Q: What is the target, and where does the binder sit?

A: It is a carboxypeptidase regulatory-like domain-containing protein from a Flavobacteriales bacterium, possibly just one domain of it. The site is a patch of strands and neighbouring loops, faced by two helices of a 67-residue minibinder. All structures and effects here come from comparing computed predictions, and none is measured.

Q: The target sequence is: MHRPRSYMYAFLVMLSCITVLSGCYKEKPTKAAITVVDVNNKPVADATVRLYCNTTNCIVDVTEQTGSDGTANFDFKNNTEYMLFIEAYKGALKSSPNNYISLQERKTGSLTVMIK

The starting binder is: QDQQQDDDDNQDQQQFEQNLQQLKDLLRRERQQGGGPEAQRRIQRIEEFLQQFQQRYQQQQQQRQQQ

Folding the sequences together gives this model.
């Protein structure tokens, strides 16, 4: 039992997938969501979060403030992988300098950091 | 009298060691997957970041000694 139409249909489906990837898909950015909490594990609004790297293939230095839920959201235009140091602070309260996040291409990474 | 400062320093060291171990484990997993040029580039990136991560901690400790 052979169906030549099945091969044409499979070819058309593959061609449609290629066309959809080229013409219809919107580029998903690489994103980070950093939540800042205090020593009581409560979200901290209006804290400053800085993500940065300075390596051979990574020059990033971006800063965002946390909203009412304690989260700062980052949207990276290049949509690549990143390994970034994290600094979070509000007034005299600050996070450990040993925090980092590893971001996967076109995905949202998240991490909670504490300031004290 | 300085127990709170000693506790904070101990917590920073524990966080550094945990994060260092996580980076080392990531590197081990990437090396075990073996691979082509993309895997080698990821391994190099992790190695470079790990080196900077350790150097920053050493610099932090040196500044604390100078203060």
């Amino acid at each position: 039992m052979h169906r030549p139409r099945s091969y044409m249909y499979a070819f058309l489906v593959m061609l449609s997938c290629i066309t959809v990837l080229s013409g219809c898909y919107k580029e998903k950015p690489t994103k980070a969501a950093i939540t800042v909490v205090d020593v009581n594990n409560k979200p901290v609004a209006d804290a400053t979060v800085r993500l940065y790297c300075n390596t051979t293939n990574c020059i990033v230095d971006v800063t965002e403030q946390t909203g009412s839920d304690g989260t700062a959201n980052f949207d990276f235009k290049n949509n690549t992988e990143y390994m970034l140091f994290i600094e979070a602070y509000k007034g005299a309260l600050k996070s450990s300098p040993n925090n980092y996040i590893s971001l996967q291409e076109r995905k949202t990474g998240s991490l909670t950091v504490m300031i004290k | 009298q300085d127990q709170q400062q000693d506790d904070d320093d101990n917590q920073d060291q524990q966080q550094f060691e945990q994060n260092l171990q996580q980076l080392k484990d990531l590197l081990r997993r990437e090396r075990q997957q073996g691979g082509g040029p993309e895997a080698q580039r990821r391994i190099q990136r992790i190695e470079e970041f790990l080196q900077q991560f350790q150097q920053r901690y050493q610099q932090q400790q040196q500044q604390r000694q100078q203060q």

Each candidate mutates the incumbent, the best design so far. Is the binder's F49W/F53A predicted to be an improvement or a regression?

A: A large regression. In helix 2, F49 lies against the target's M83, L84, F85 and Y100, while F53 meets its F85 and N98. With both mutated, the binder cannot be placed reliably. Tryptophan may be too bulky and alanine may leave a gap, but their effects cannot be separated.

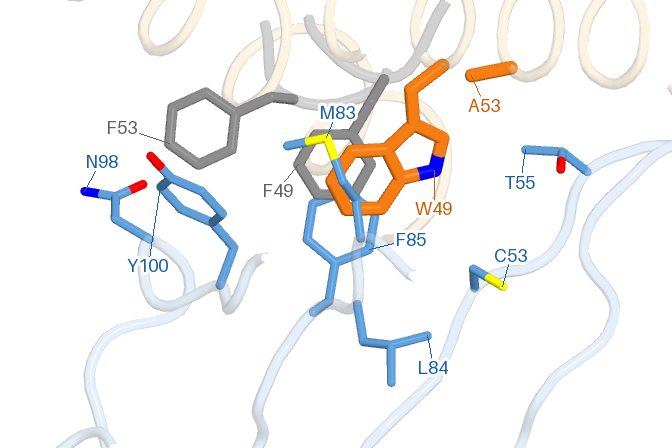
F49W/F53A near the target's M83, L84, F85, N98 and Y100, with old side chains gray, new ones orange and target residues blue. Here and below, any dashes link polar atoms that lie close in one sampled model; the text follows the consensus of the predictions, so the two can differ.

Q: Is L23I/Q44R bad news for predicted binding?

A: No, it's very good news, and this becomes the incumbent. In helix 1, L23 touches the target's Y100, whereas I23 reaches M83 too. R44 in helix 2 only grazes the target's N57, where Q44 has no lasting contact. The binder's L26 and R42 also gain contacts with the target's M83 and E81. Better hydrophobic burial around M83 is a plausible cause, though neither mutation is tested alone.

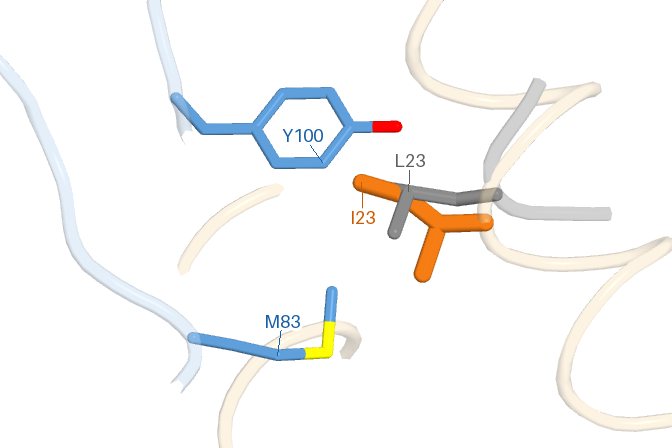
L23I beside the target's M83 and Y100.

Q: Does L26M/Q60R make the modelled binding stronger?

A: Yes, it goes up, and both mutations carry forward. Position 26 in helix 1 rests against the target's M83 either way, and flexible methionine may fit more comfortably. Position 60 in helix 2 has no stable contact before or after. Elsewhere, the binder's D12 gains hydrogen bonds to the target's S96 and N98, and N19 to N98. The mutated residues' own contacts don't explain the gain.

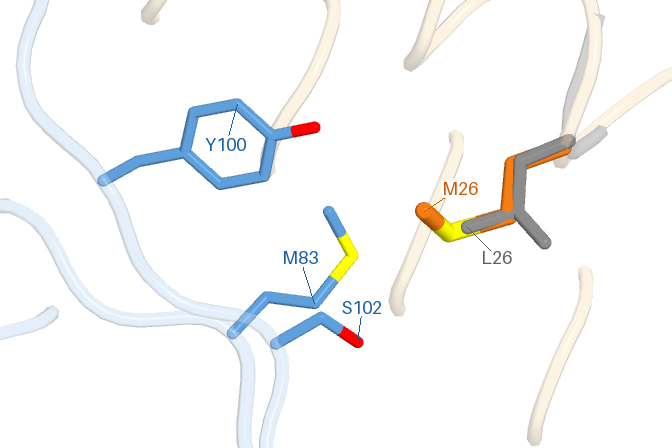
L26M with the target's M83, Y100 and S102.

Q: Against that incumbent, is E38K/E48D expected to improve binding or set it back?

A: Neither; it performs on par, so the incumbent stays. E38 in helix 2 has no regular partner, while K38 forms a salt bridge with the target's E105. E48 hydrogen-bonds to the target's T55 and N57, and the shorter D48 keeps a bond to N57 and still touches T55. The new charge pair may add little, or may offset a weaker hold on that loop.

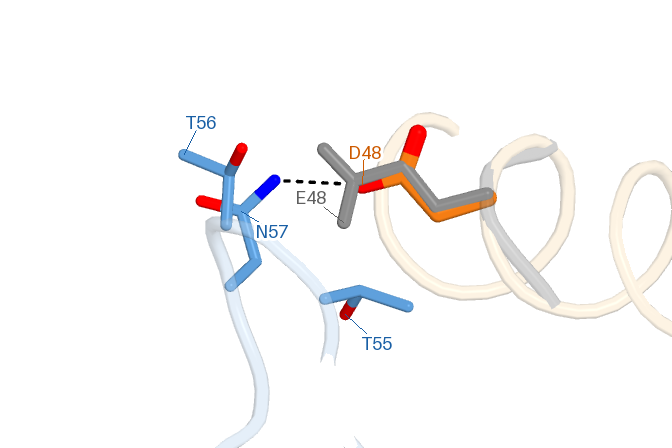
E48D next to the target's T55, T56 and N57.

Q: Do the predictions make R44Q/R45Y bad news?

A: Yes, very bad news. Position 44 loses only a glancing contact with the target's N57. R45 gives up its salt bridge to the target's E81, and Y45 instead lies against N57, C58 and Y82 and hydrogen-bonds to the M83 backbone. The binder's E48 and N19 each lose a hydrogen bond, so the rigid ring may be nudging the helices out of place, although R44Q could contribute.

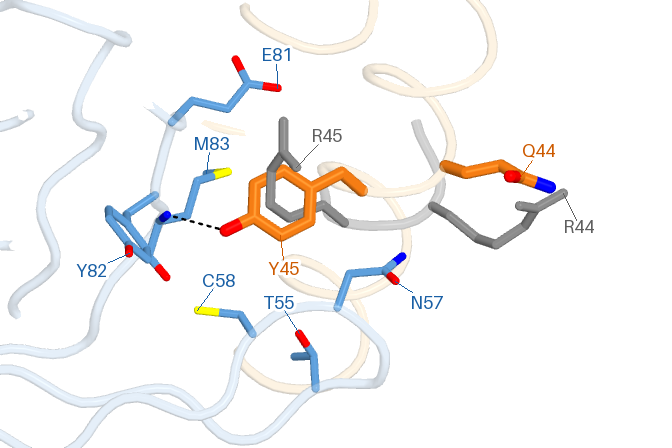
R44Q/R45Y among the target's T55, N57, C58, E81, Y82 and M83.

Q: Does D12S/R56Y make the binder hold better in the model?

A: No, it binds far worse there. R56 in helix 2 lies across the target's F85 and hydrogen-bonds to Y52 and the P97 backbone, while Y56 merely brushes them. In helix 1, D12 bonds to the target's S96 and N98, and S12 keeps only a backbone bond to N98. Both positions lose polar contacts, so either could be responsible.

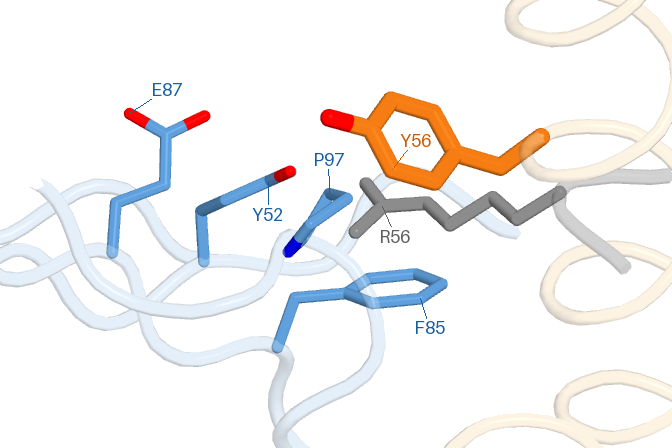
R56Y with the target's Y52, F85, E87 and P97.

Q: Is R44N/E48D a computed step forward or back?

A: Neither; it comes out about level and is not kept. N44 skims the target's N57 just as R44 does. D48 again touches T55 and bonds to N57. This suggests that position 44 need not be arginine and that a shorter acid can serve at 48.

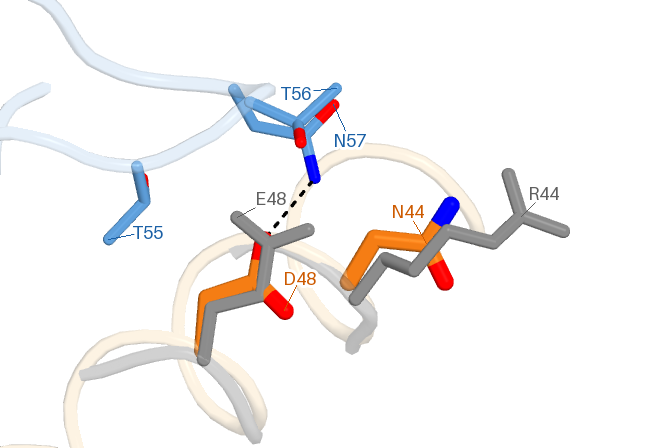
R44N/E48D alongside the target's T55, T56 and N57.

Q: Should F16M/F49L be expected to hurt binding?

A: Yes, severely. F16 in helix 1 leans on the target's P97 and N98, and F49 covers the patch around M83 and F85. With both rings gone, no dependable bound structure emerges. Methionine and leucine are still hydrophobic, so flat aromatic shape may matter at one or both positions.

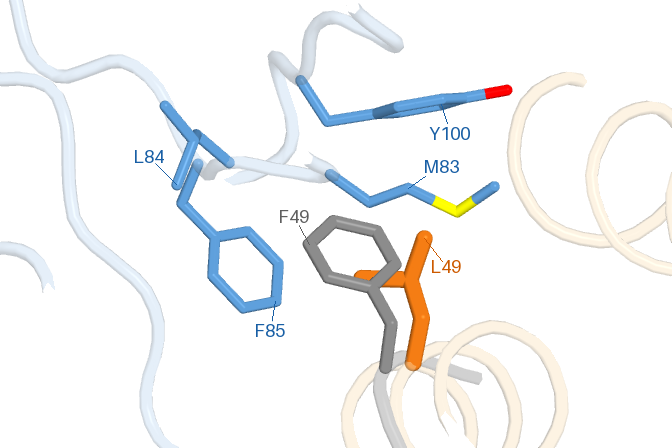
F49L against the target's M83, L84, F85 and Y100.

Q: Does D12S/R56E raise the predicted affinity?

A: No, it falls sharply. E56 still bonds to the target's Y52 and touches F85, but lacks arginine's bond to the P97 backbone. S12 only grazes the target's S96 and P97. A backbone carbonyl needs a hydrogen-bond donor, which arginine supplies and charged glutamate cannot. Still, both candidates mutating R56 include D12S, so the blame remains unresolved.

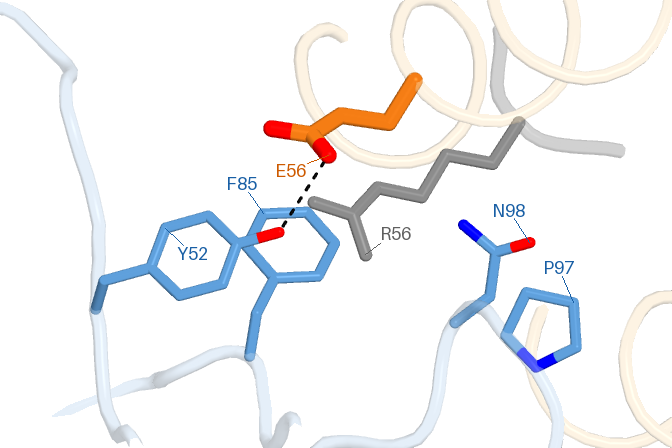
R56E near the target's Y52, F85, P97 and N98.

Q: Does the model treat I46T/E48R as an improvement or a regression?

A: A regression. In helix 2, T46 still touches the target's M83, but offers less hydrophobic surface than isoleucine. R48 rests against the target's T56 and loses the bonds E48 makes to T55 and N57. Since aspartate is tolerated here, the loop may prefer a hydrogen-bond acceptor, though I46T could also account for the drop.

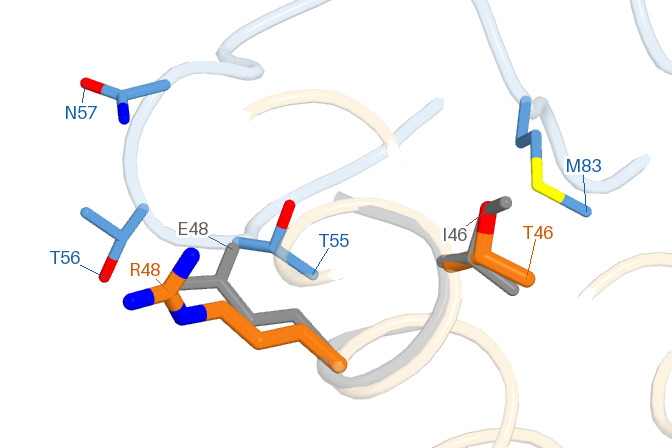
I46T/E48R with the target's T55, T56, N57 and M83.

Q: Is F49I/F53V bad news for modelled binding?

A: Yes, by a wide margin. Both phenylalanines contact the target's F85, and with these replacements the binder's position becomes too uncertain to assign contacts. Isoleucine and valine are smaller, so they probably cover less of the strand surface. Their branching near the backbone also suits a helix less well.

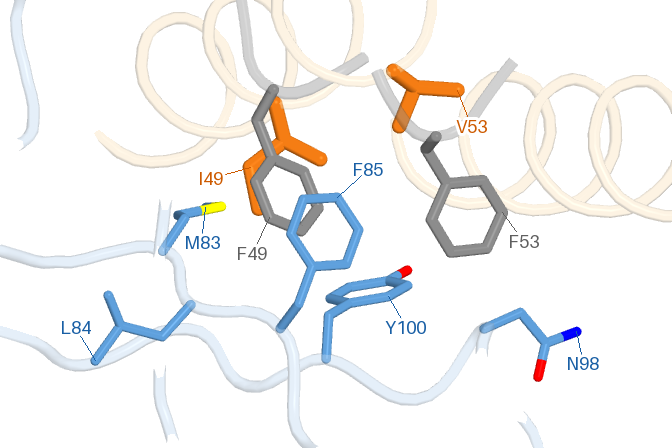
F49I/F53V facing the target's M83, L84, F85, N98 and Y100.

Q: Is N19T/Q52Y predicted to make it bind better?

A: No, predicted binding stays about the same, and the incumbent remains. T19 in helix 1 keeps contact with the target's Y100 but loses asparagine's bonds to N98. Y52 in the binder's helix 2 gives up glutamine's bond to the target's N54 backbone and lies against T55 and F85. Ring contact and new hydrogen bonds from the binder's Q11 and Q15 may make up the difference.

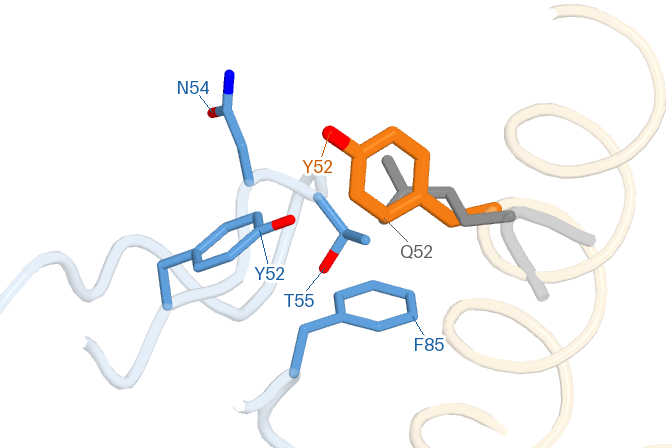
The binder's Q52Y beside the target's Y52, N54, T55 and F85.

Q: For expected binding, is E48I/F49W a gain or a loss?

A: A large loss, with no trustworthy placement of the binder. Isoleucine cannot make E48's side-chain bonds to the target's T55 and N57, and tryptophan may not fit the space F49 occupies. F49W now appears in two sharp declines with different partners, which casts suspicion on it without isolating it.

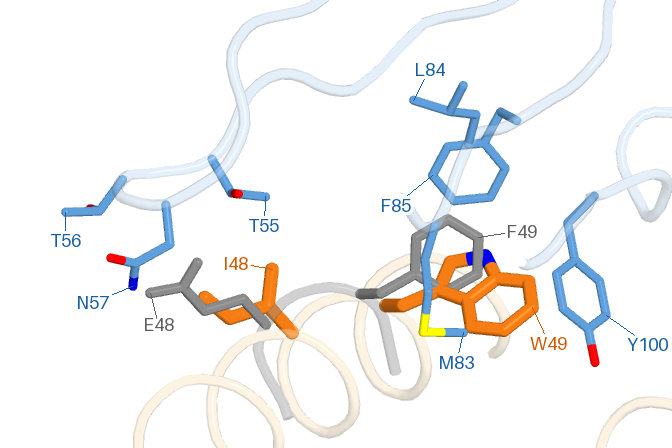
E48I/F49W laid onto the incumbent's pose, near the target's T55, N57, M83, F85 and Y100.

Q: Does R45Q/F49H spell trouble in the predictions?

A: Yes, serious trouble, and the bound arrangement is again unclear. Glutamine cannot form R45's salt bridge with the target's E81. Histidine keeps a ring at 49, but a smaller, polar one, likely a poor match for the target's hydrophobic M83, L84 and F85.

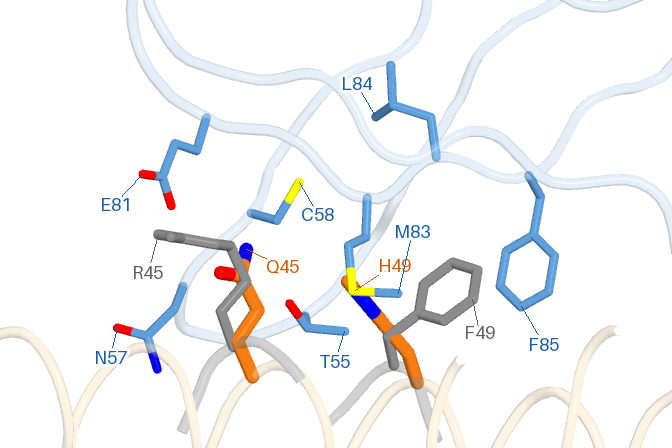
R45Q/F49H laid onto the incumbent's pose, near the target's E81, M83, L84 and F85.

Q: Does M26L/F49I strengthen the computed binding?

A: No, it is far weaker, and the model settles on no convincing complex. M26L restores a leucine that sits against the target's M83 in an earlier, well-placed design. That points to F49I as the main cause, probably because it removes the ring spanning the target's M83, L84, F85 and Y100.

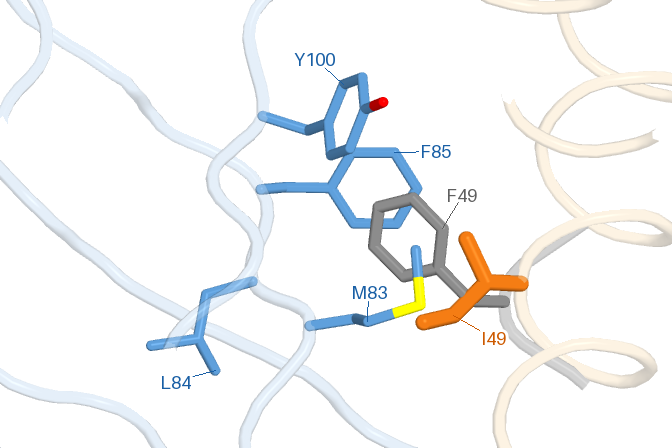
F49I laid onto the incumbent's pose, beside the target's M83, L84, F85 and Y100.

Q: Is Q15E/R45M a predicted improvement or a regression?

A: An improvement, and it becomes the incumbent. E15 in helix 1 keeps glutamine's contact with the target's N98 and adds a hydrogen bond to S96. M45 loses the salt bridge to the target's E81 but lies along E81, Y82 and M83, while the binder's R42 takes over the charge pairing. Flexible methionine may settle in where tyrosine seems disruptive, although E15 may share the credit.

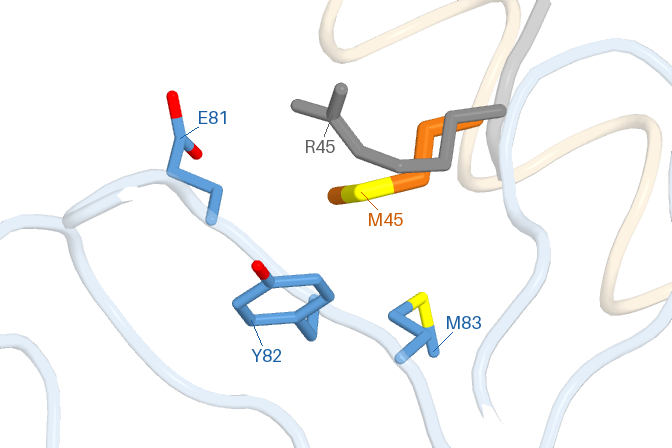
R45M along the target's E81, Y82 and M83.

Q: Which design is best overall?

A: That last candidate, which is predicted to bind far better than the start and has a confidently modelled interface. It carries Q15E/L23I/L26M/Q44R/R45M/Q60R.

Its sequence is: QDQQQDDDDNQDQQEFEQNLQQIKDMLRRERQQGGGPEAQRRIRMIEEFLQQFQQRYQQRQQQRQQQ

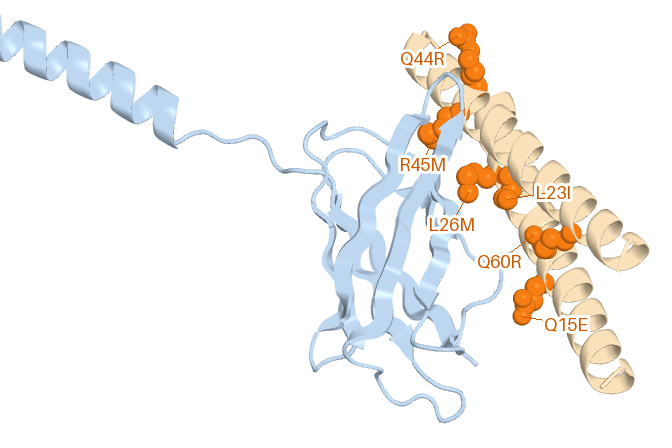
The whole final complex, with the target pale blue, the binder pale orange and side chains that differ from the start as orange spheres.

Q: What does this target want from a binder?

A: The predictions favor a hydrophobic centre with polar edges. The clearest preference is phenylalanine at binder position 49, over the target's M83, L84, F85 and Y100, with F53 beside it. Every candidate replacing F49, whether with tryptophan, leucine, isoleucine or histidine, fares far worse, though always with a second mutation. Around the target's M83, the favored design places the nonpolar I23, M26, M45 and I46.

At the edges, the predictions favor an acid at binder position 48 for the target's T55 and N57, and an arginine at 42 or 45 for its E81. They also favor R56 for the target's Y52 and F85, and the hydrogen-bonding D12 and E15 for its S96 to N98 loop. Binder positions 19, 38, 44 and 52 look more forgiving. On the evidence of paired mutations, the changes to avoid are replacing F49, shrinking F53, putting tyrosine at 45, reversing the charge at 48, and giving up D12 and R56 together.